Student: The target is acyl-coenzyme A thioesterase THEM4 from an Omnitrophica bacterium: MKKLELKDDGFCFVCGKKNRFGLKIDFTLEKPDKISCEFTPQKQHQGYANIVHGGIIGLILDEAMVQLLWKQGKLAVTADFQMRLREAAYTGEKLNFCARITKRKKRLIHTEATCCNMRGGIIAHAQAKCVLV

The starting antibody Fv, numbered sequentially along each chain, is: VH: EVQLQQSGAELVKPGASVKLSCTASGFTITGYFLHWVKQRPEQGLEWIGRIFPKFELIKYDPKFQGKATITADTSSNTAYLQLSSLTSEDTAVYYCARITSNDYWGQGTTLTVSS VL: DIVLTQSQKFMSTSVGDRVSVTCKASQNVEKDMAWYQQKPGQSPKALIYSATRLTSGVPDRFTGSGSGTDFTLTISNVQSEDLAEYFCQQSYSFPTTFGGGTKLEIK

Computed backbone of the complex, before any changes:
Amino acid sequence: MKKLELKDDGFCFVCGKKNRFGLKIDFTLEKPDKISCEFTPQKQHQGYANIVHGGIIGLILDEAMVQLLWKQGKLAVTADFQMRLREAAYTGEKLNFCARITKRKKRLIHTEATCCNMRGGIIAHAQAKCVLV
Amino acid sequence: EVQLQQSGAELVKPGASVKLSCTASGFTITGYFLHWVKQRPEQGLEWIGRIFPKFELIKYDPKFQGKATITADTSSNTAYLQLSSLTSEDTAVYYCARITSNDYWGQGTTLTVSS
Amino acid sequence: DIVLTQSQKFMSTSVGDRVSVTCKASQNVEKDMAWYQQKPGQSPKALIYSATRLTSGVPDRFTGSGSGTDFTLTISNVQSEDLAEYFCQQSYSFPTTFGGGTKLEIK
């Protein structure tokens, strides 16, 4: 992969504070290799009536895995992202997201992430392969 | 099918510690949150905390910080609740639960702390 | 901590009646409210989650309503097996908390 200049200008759709249309999610490092956040989807984030759009869940899962690497000072791009939706999430329901690094093989970093509701029901699980630049 | 089998009743003295167990069958605990709940007749239900073994995520009600220790052993498919420095306030029934769109509760373990 | 108040500690009813159990939260919990049933000598059983959604296998004579701070569990056509204590639970904020319970007696 060619060398990329990766910059944060505050307009990330998920975490950017300057993006008025963004989700403005704050991610918290729980451990050096684990990160988390909370988000309560609203009506504008639905797919079918009252059901959170799976793509909203997916982009938060992806961002959690990227943010984890970024906060470790690692510059990486997502090469592969897979998600399985297990249960529906409903608008107005607070969700918890967590991501961790599962292994590293040379410049390839494997990550995984999970979305759950506050009761502990698992909404979705994702895995990604990220390549150091 | 899905079952949570809890350890038997305990009678212990004040100041001691106890470790309660909750063994799952019909599923693997690694990929689920397991909760611990305390029930006393006059105090009702109190959430102690939960564990998600896959990510080693443990969260406690602050009232149980230092009192309760939640662990899991994925090789035996068992979650544990350890209670330390026992007092009469710890006399209760303790439940473990897997909570999803279909929740499953263990049968409860009666702990009696008596001098 | 978010305090959940179930103002009625006891309710008495007859088979075939309609009863409502109320729960008031000390602050806005949006729709993150669940209802549990506990029959004598048994573990709790979830009836309703996300304020209005039935758990699998629960009869549709149980309905949940409300959002924000005021929530209701309604039992239509009460049956003798509905003799139990009913608890609300919020999962909006940690620690998750339970209401004090409402004992439903069937005369």

Tutor: Every structure and binding outcome here is computed by a model rather than measured.

Student: Will glutamate in place of VH Tyr32 let the binder engage the target more strongly?

Tutor: Yes, far more strongly in the prediction. The starting design has no reliable docking position, whereas this variant settles with VH Glu32 grazing target Arg86 and Ile122. An acid may suit the nearby arginine, though such light contact hardly explains so large a gain. This becomes the running best.

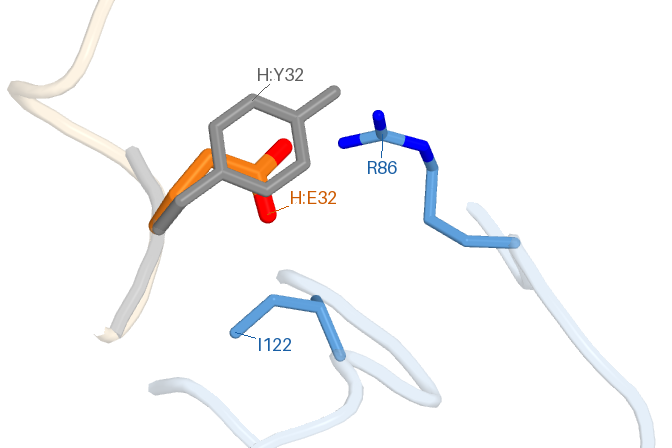
Glutamate in place of VH Tyr32 near target Arg86 and Ile122, with the old side chain gray, the new one orange and target residues blue. Here and below, any dashes link polar atoms that lie close in one sampled model; the text follows the consensus of the predictions, so the two can differ.

Student: Do tyrosine in place of VH Gly31 and histidine in place of VH Phe55 raise, lower or preserve binding?

Tutor: They lower predicted binding sharply. VH Gly31 only brushes target Ile122, but VH Phe55 lies against target Lys34, Cys98, Ala99, Arg100, Glu112 and Ala113, its backbone hydrogen-bonded to that lysine. The variant cannot be placed with confidence. Histidine may be too polar for that patch, or tyrosine too bulky to replace glycine.

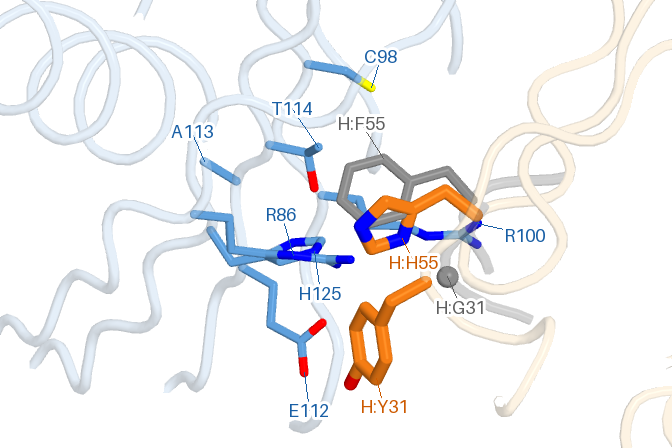
Histidine in place of VH Phe55 and tyrosine in place of VH Gly31, with target Arg86, Cys98, Arg100 and Glu112.

Student: What is the binding consequence of lysine in place of VH Arg50?

Tutor: Greatly reduced binding is predicted. The arginine hydrogen-bonds to the backbone of target Met118, and with lysine no dependable complex emerges. Both are positive, so arginine's reach or flat, branched tip probably matters in this design.

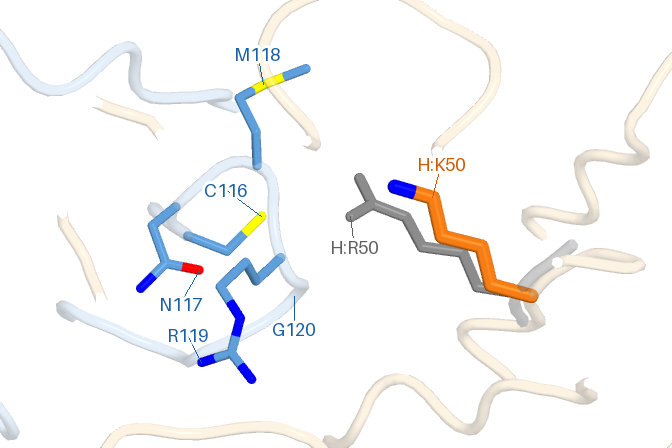
Lysine in place of VH Arg50, with target Met118, Arg119 and Gly120.

Student: Will threonine in place of VL Asp32, with tyrosine in place of VL Phe94, make engagement stronger?

Tutor: No, it is modelled as far weaker. VL Asp32 hydrogen-bonds to the backbone of target Lys94 while sitting against the like-charged target Glu93, and VL Phe94 rests on target Met118. Removing the repulsion sounds helpful, yet the docking becomes uncertain, and either mutation could be responsible.

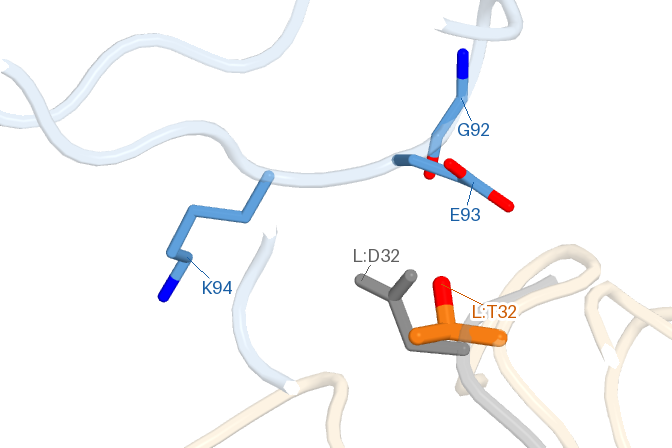
Threonine in place of VL Asp32, with target Gly92, Glu93 and Lys94.

Student: Does isoleucine in place of VH Phe55 raise, lower or preserve binding?

Tutor: It lowers computed binding severely. Phenylalanine covers the target strands around Cys98 and Ala113, while the isoleucine variant finds no convincing fit. Hydrophobicity alone seems insufficient: a branched chain probably cannot cover the surface as a flat ring does.

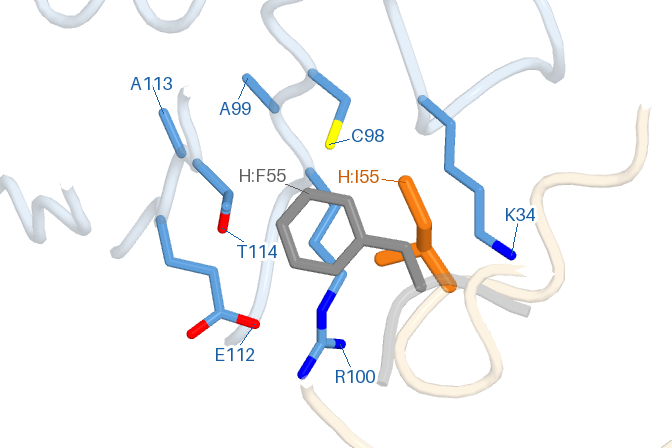
Isoleucine in place of VH Phe55, with target Lys34, Cys98, Arg100 and Ala113.

Student: What follows from lysine in place of VH Phe55?

Tutor: Much reduced binding is expected. The ring's broad contact again gives way to an unreliable placement. Lysine might in principle pair with target Glu112, but it is flexible and would bring positive charge near target Lys34 and Arg100. Phenylalanine stays.

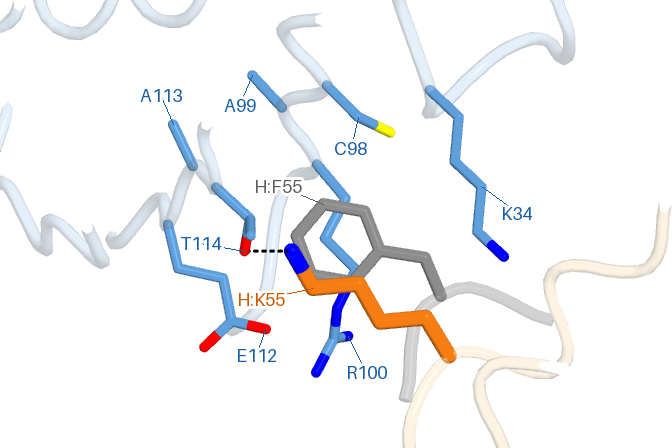
Lysine in place of VH Phe55, with target Lys34, Arg100 and Glu112.

Student: Will arginine in place of VH Lys54 and serine in place of VH Thr100 strengthen engagement?

Tutor: Yes, predicted binding is stronger. VH Arg54 keeps the salt bridge to target Glu112 and trades a hydrogen bond to target His125 for packing against both, despite approaching the positive target Arg100. VH Ser100 keeps the backbone hydrogen bond to target Arg119, gives up contact with target Gly121 and bonds to target Glu87.

Elsewhere, VH Phe55 reaches target Thr114, and VL Asp32 loses both its repulsion with target Glu93 and its bond to target Lys94. Neither mutation can be credited alone, and both enter the running best.

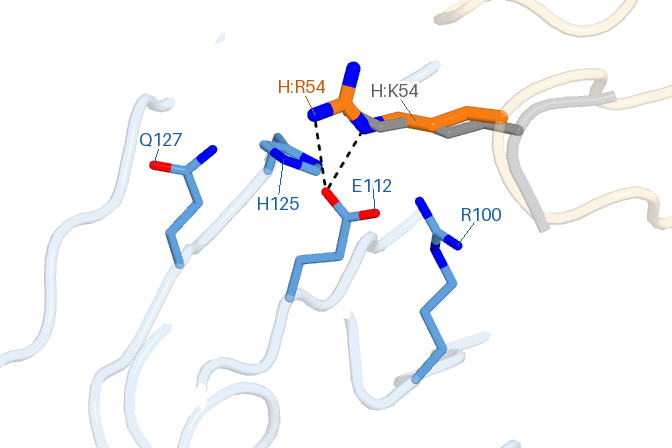
Arginine in place of VH Lys54, with target Arg100, Glu112 and His125.

Student: Does tyrosine in place of VL Thr96 raise, lower or preserve binding?

Tutor: It lowers modelled binding. Threonine has no lasting contact, whereas tyrosine hydrogen-bonds to the backbone of target Met118 and leans on that residue and target Arg119. The added contacts do not explain the loss, and the variant is set aside.

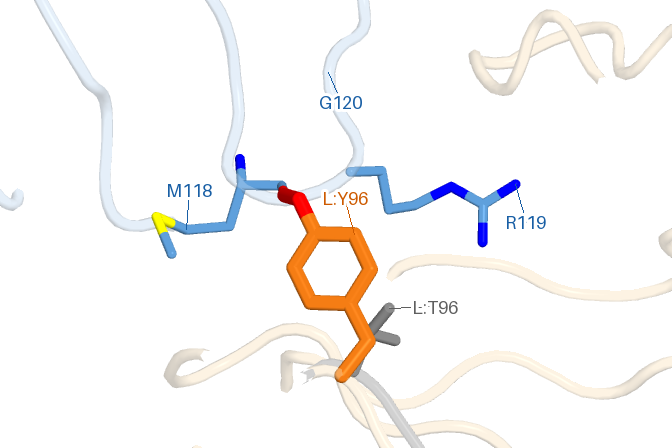
Tyrosine in place of VL Thr96, with target Met118, Arg119 and Gly120.

Student: What happens with aspartate in place of VH Gly31, tyrosine in place of VH Phe52 and tyrosine in place of VL Asp32?

Tutor: Enhanced binding is predicted, and all three are carried forward. VH Asp31 hydrogen-bonds through its backbone to target Arg86, which glycine only skims. VH Tyr52 keeps the ring against target Thr114 and Ile122 and adds a hydrogen bond to that threonine. VL Tyr32 replaces faint contacts with a bond to the backbone of target Lys94 and packing against target Met118.

VL Arg53 also gains a salt bridge to target Glu93. Together these apparently outweigh the loss of bonds from VH His35 and Arg50 to the target backbone, and of VH Leu57's contact with target Cys98.

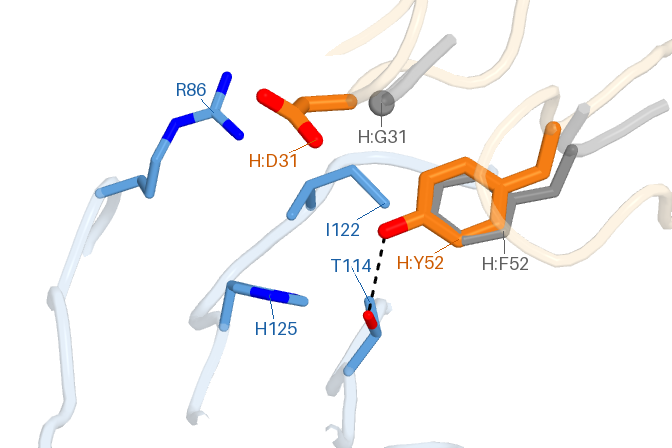
Tyrosine in place of VH Phe52 and aspartate in place of VH Gly31, with target Arg86, Thr114 and Ile122.

Student: Will aspartate in place of VH Glu56, with tyrosine in place of VL Thr96, give stronger engagement?

Tutor: Yes, computed binding is stronger, making this the running best. Neither old residue holds a steady contact. VH Asp56 just reaches target Lys34, VL Tyr96 bonds to the backbone of target Met118 and lies against target Arg119, and VH Phe55 leaves target Thr114.

The same tyrosine is unfavorable alone in the earlier background. The aspartate may make the difference, or the intervening mutations may, perhaps because VH Arg50 no longer bonds to that methionine's backbone.

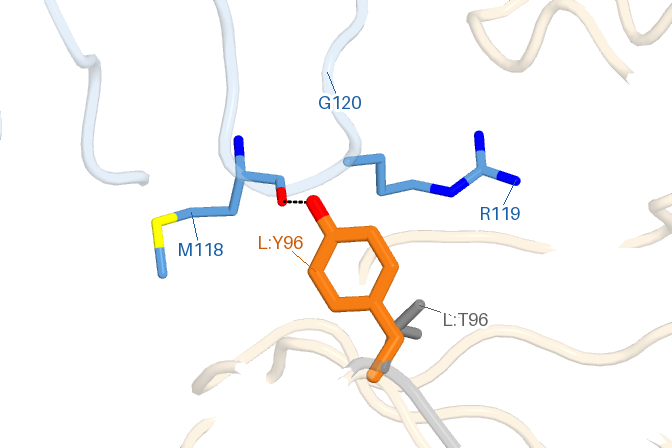
Tyrosine in place of VL Thr96, beside target Met118, Arg119 and Gly120.

Student: Do tyrosine in place of VH Glu32, tyrosine in place of VH Phe55 and serine in place of VL Tyr96 raise, lower or preserve binding?

Tutor: They lower predicted binding greatly. VH Glu32 by now forms a salt bridge with target Arg86; tyrosine rests on target Ile122 instead, and VH Asp31 takes over the bridge. VH Tyr55 bonds to the backbone of target Ala113 but lets go of target Lys34, Cys98 and Ala99. VL Ser96 keeps none of the tyrosine's contacts, and VH Ser101 loses its bond to target Glu87. With losses so scattered, no single cause stands out.

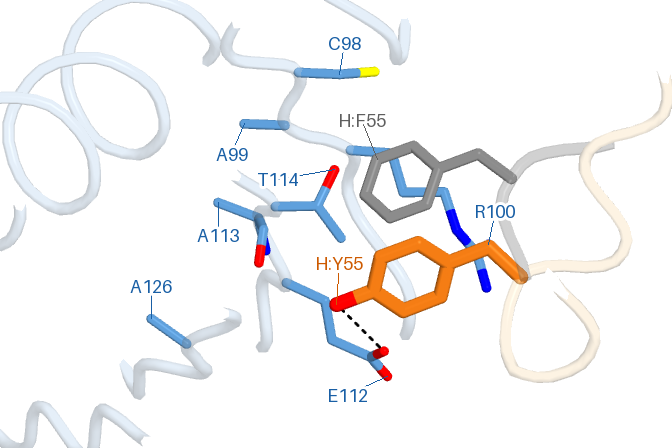
Tyrosine in place of VH Phe55, with target Cys98, Arg100, Ala113 and Thr114.

Student: What is the consequence of asparagine in place of VH Tyr52 and tryptophan in place of VL Tyr32?

Tutor: Strongly reduced binding, according to the model. VH Asn52 loses the packing and hydrogen bond at target Thr114 and scarcely meets target Ile122. VL Trp32 spreads over target Gly92, Glu93 and Met118 but lacks the bond to target Lys94, and VL Arg53 loses its salt bridge. A new bridge from VH Asp56 to target Lys31 apparently cannot compensate. One or both sites may need a ring tipped with a hydroxyl.

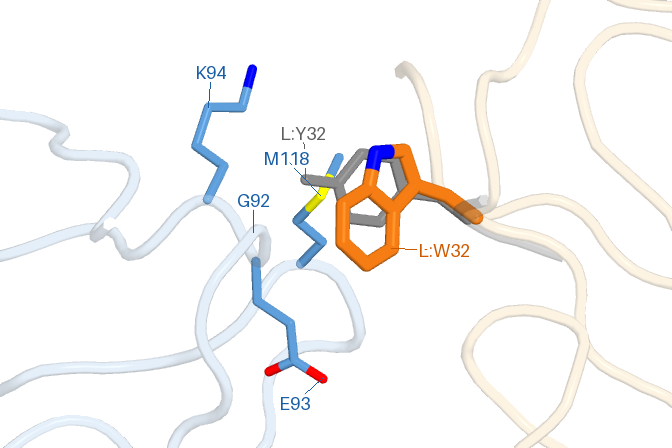
Tryptophan in place of VL Tyr32, with target Gly92, Glu93, Lys94 and Met118.

Student: Will asparagine in place of VL Tyr32 let the binder engage more strongly?

Tutor: No, less strongly in the prediction. Tyrosine spans the backbone of target Lys94 and target Met118, while asparagine merely grazes the methionine. It is probably too short to do both jobs, and VH Phe55 regaining target Thr114 does not make up for it.

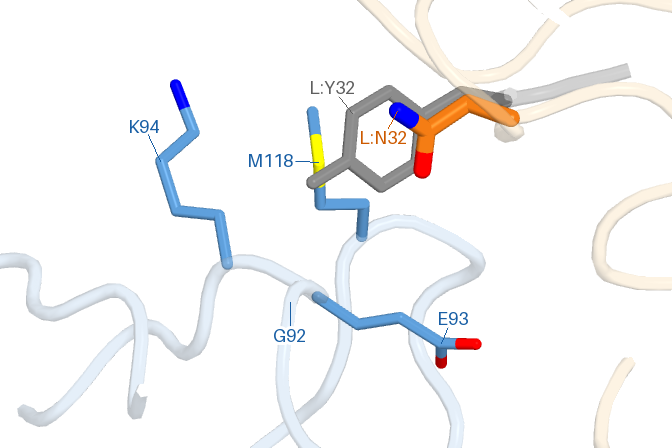
Asparagine in place of VL Tyr32, with target Lys94 and Met118.

Student: Does methionine in place of VL Arg53 raise, lower or preserve binding?

Tutor: It lowers expected binding steeply. Methionine still lies against target Tyr90, as arginine does, but cannot form the salt bridge to target Glu93. Since the packing survives this lone mutation, the charge pairing is probably what counts.

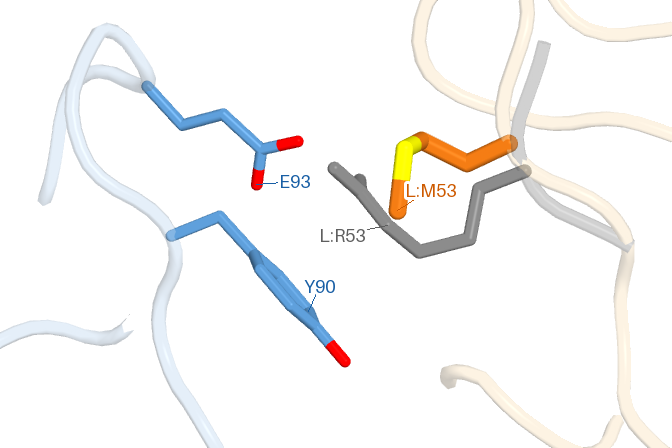
Methionine in place of VL Arg53, with target Tyr90 and Glu93.

Student: How does binding respond to aspartate in place of VH Tyr52 and tyrosine in place of VH Phe55?

Tutor: Modelled binding is much reduced. VH Asp52 abandons target Thr114 and Ile122 and only brushes target Cys98. VH Tyr55 adds hydrogen bonds to target Cys98 and Thr114, but the binder shifts: VH Asp56 gains target Lys31, while VH Asp31 and Glu32 lose their bonds to target Arg86. New bonds here seem to cost established ones.

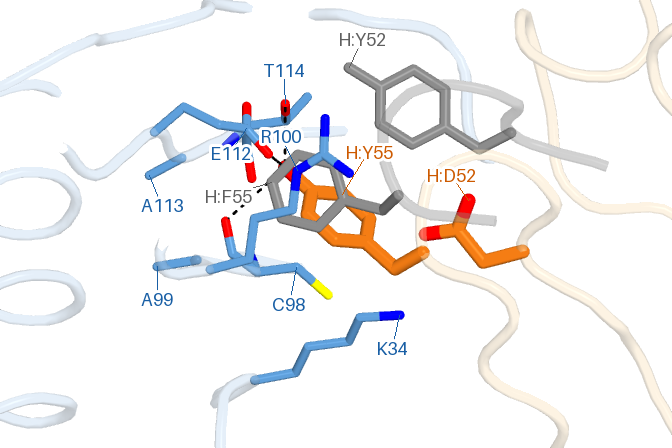
Tyrosine in place of VH Phe55 and aspartate in place of VH Tyr52, with target Lys34, Cys98 and Thr114.

Student: Will glutamate in place of VL Ser50 and isoleucine in place of VL Arg53 strengthen engagement?

Tutor: No, it is predicted to be far weaker. The serine hydrogen-bonds to target Glu93, and the arginine pairs with that acid while touching target Tyr90. The variant has no trustworthy docking, plausibly because it removes a positive partner and sets one acid near another.

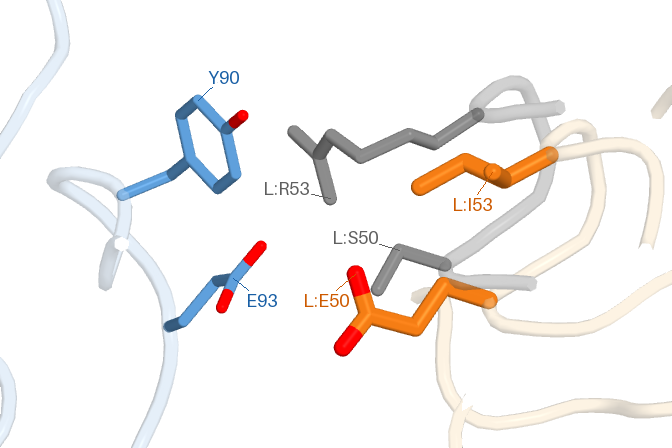
Glutamate in place of VL Ser50 and isoleucine in place of VL Arg53, with target Tyr90 and Glu93.

Student: Do glutamate in place of VH Asp56 and asparagine in place of VL Tyr32 raise, lower or preserve binding?

Tutor: They lower computed binding greatly. VH Glu56 loses the light touch on target Lys34. VL Asn32 again forfeits the bond to target Lys94 and most contact with target Met118, and VL Ser50 releases target Glu93. The drop exceeds that with asparagine alone, suggesting that VH Asp56 helps, though its faint contact does not show why.

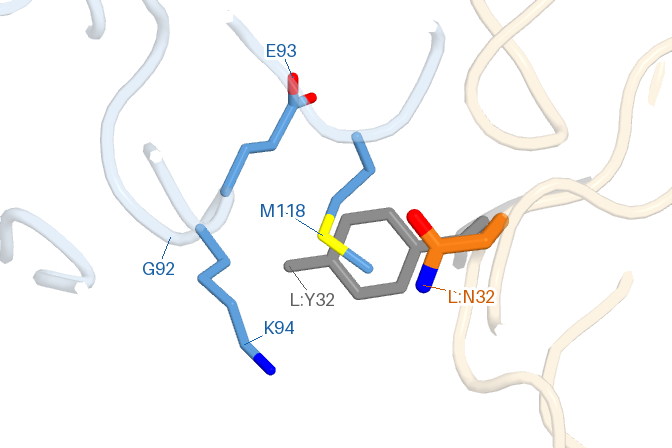
Asparagine in place of VL Tyr32, beside target Glu93, Lys94 and Met118.

Student: Which design is best overall?

Tutor: The one with VH Asp31, Glu32, Tyr52, Arg54, Asp56 and Ser100, plus VL Tyr32 and Tyr96. It has a confidently modelled interface and is predicted to bind far better than the start: VH: EVQLQQSGAELVKPGASVKLSCTASGFTITDEFLHWVKQRPEQGLEWIGRIYPRFDLIKYDPKFQGKATITADTSSNTAYLQLSSLTSEDTAVYYCARISSNDYWGQGTTLTVSS VL: DIVLTQSQKFMSTSVGDRVSVTCKASQNVEKYMAWYQQKPGQSPKALIYSATRLTSGVPDRFTGSGSGTDFTLTISNVQSEDLAEYFCQQSYSFPYTFGGGTKLEIK

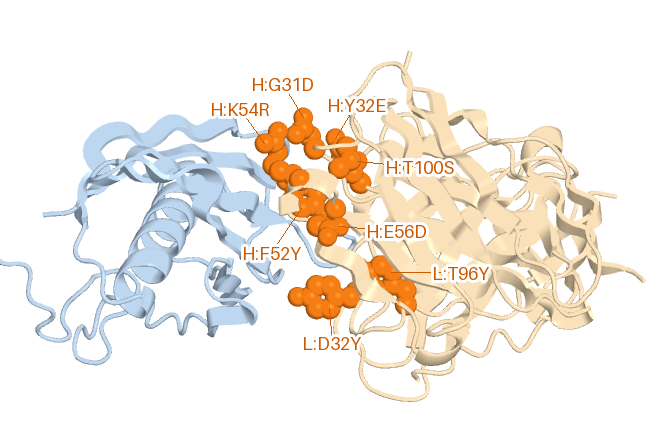
The whole final complex, with the target pale blue, the binder pale orange and side chains that differ from the start as orange spheres.

Student: What does this target want from a binder?

Tutor: The predictions favor aromatic rings over its strands: VH Phe55 across target Cys98 to Arg100, VH Tyr52 on target Thr114, and VH Phe33 on target Cys116 and Ile122. Around them, they favor opposite charges, with VH Glu32 facing target Arg86, VH Arg54 facing target Glu112, and VL Arg53 and Lys31 facing target Glu93.

In the target's loops, Arg119 pairs with VH Asp103 and is surrounded by VH Ile99 and VL Tyr36, Tyr49 and Tyr96. Hydroxyl-bearing residues suit the neighboring sites: VH Ser100 and Ser101 at target Glu87, VL Ser50 at target Glu93, and VL Tyr32 between target Lys94 and Met118.

The predictions argue against replacing VH Phe55, swapping VH Arg50 for lysine, neutralizing VL Arg53 or shortening VL Tyr32. Losing the ring at VH Tyr52 also looks unfavorable, though that evidence comes only from combined mutations. Extra hydrogen bonds alone do not ensure stronger predicted binding, so judge each mutation in the design that will carry it.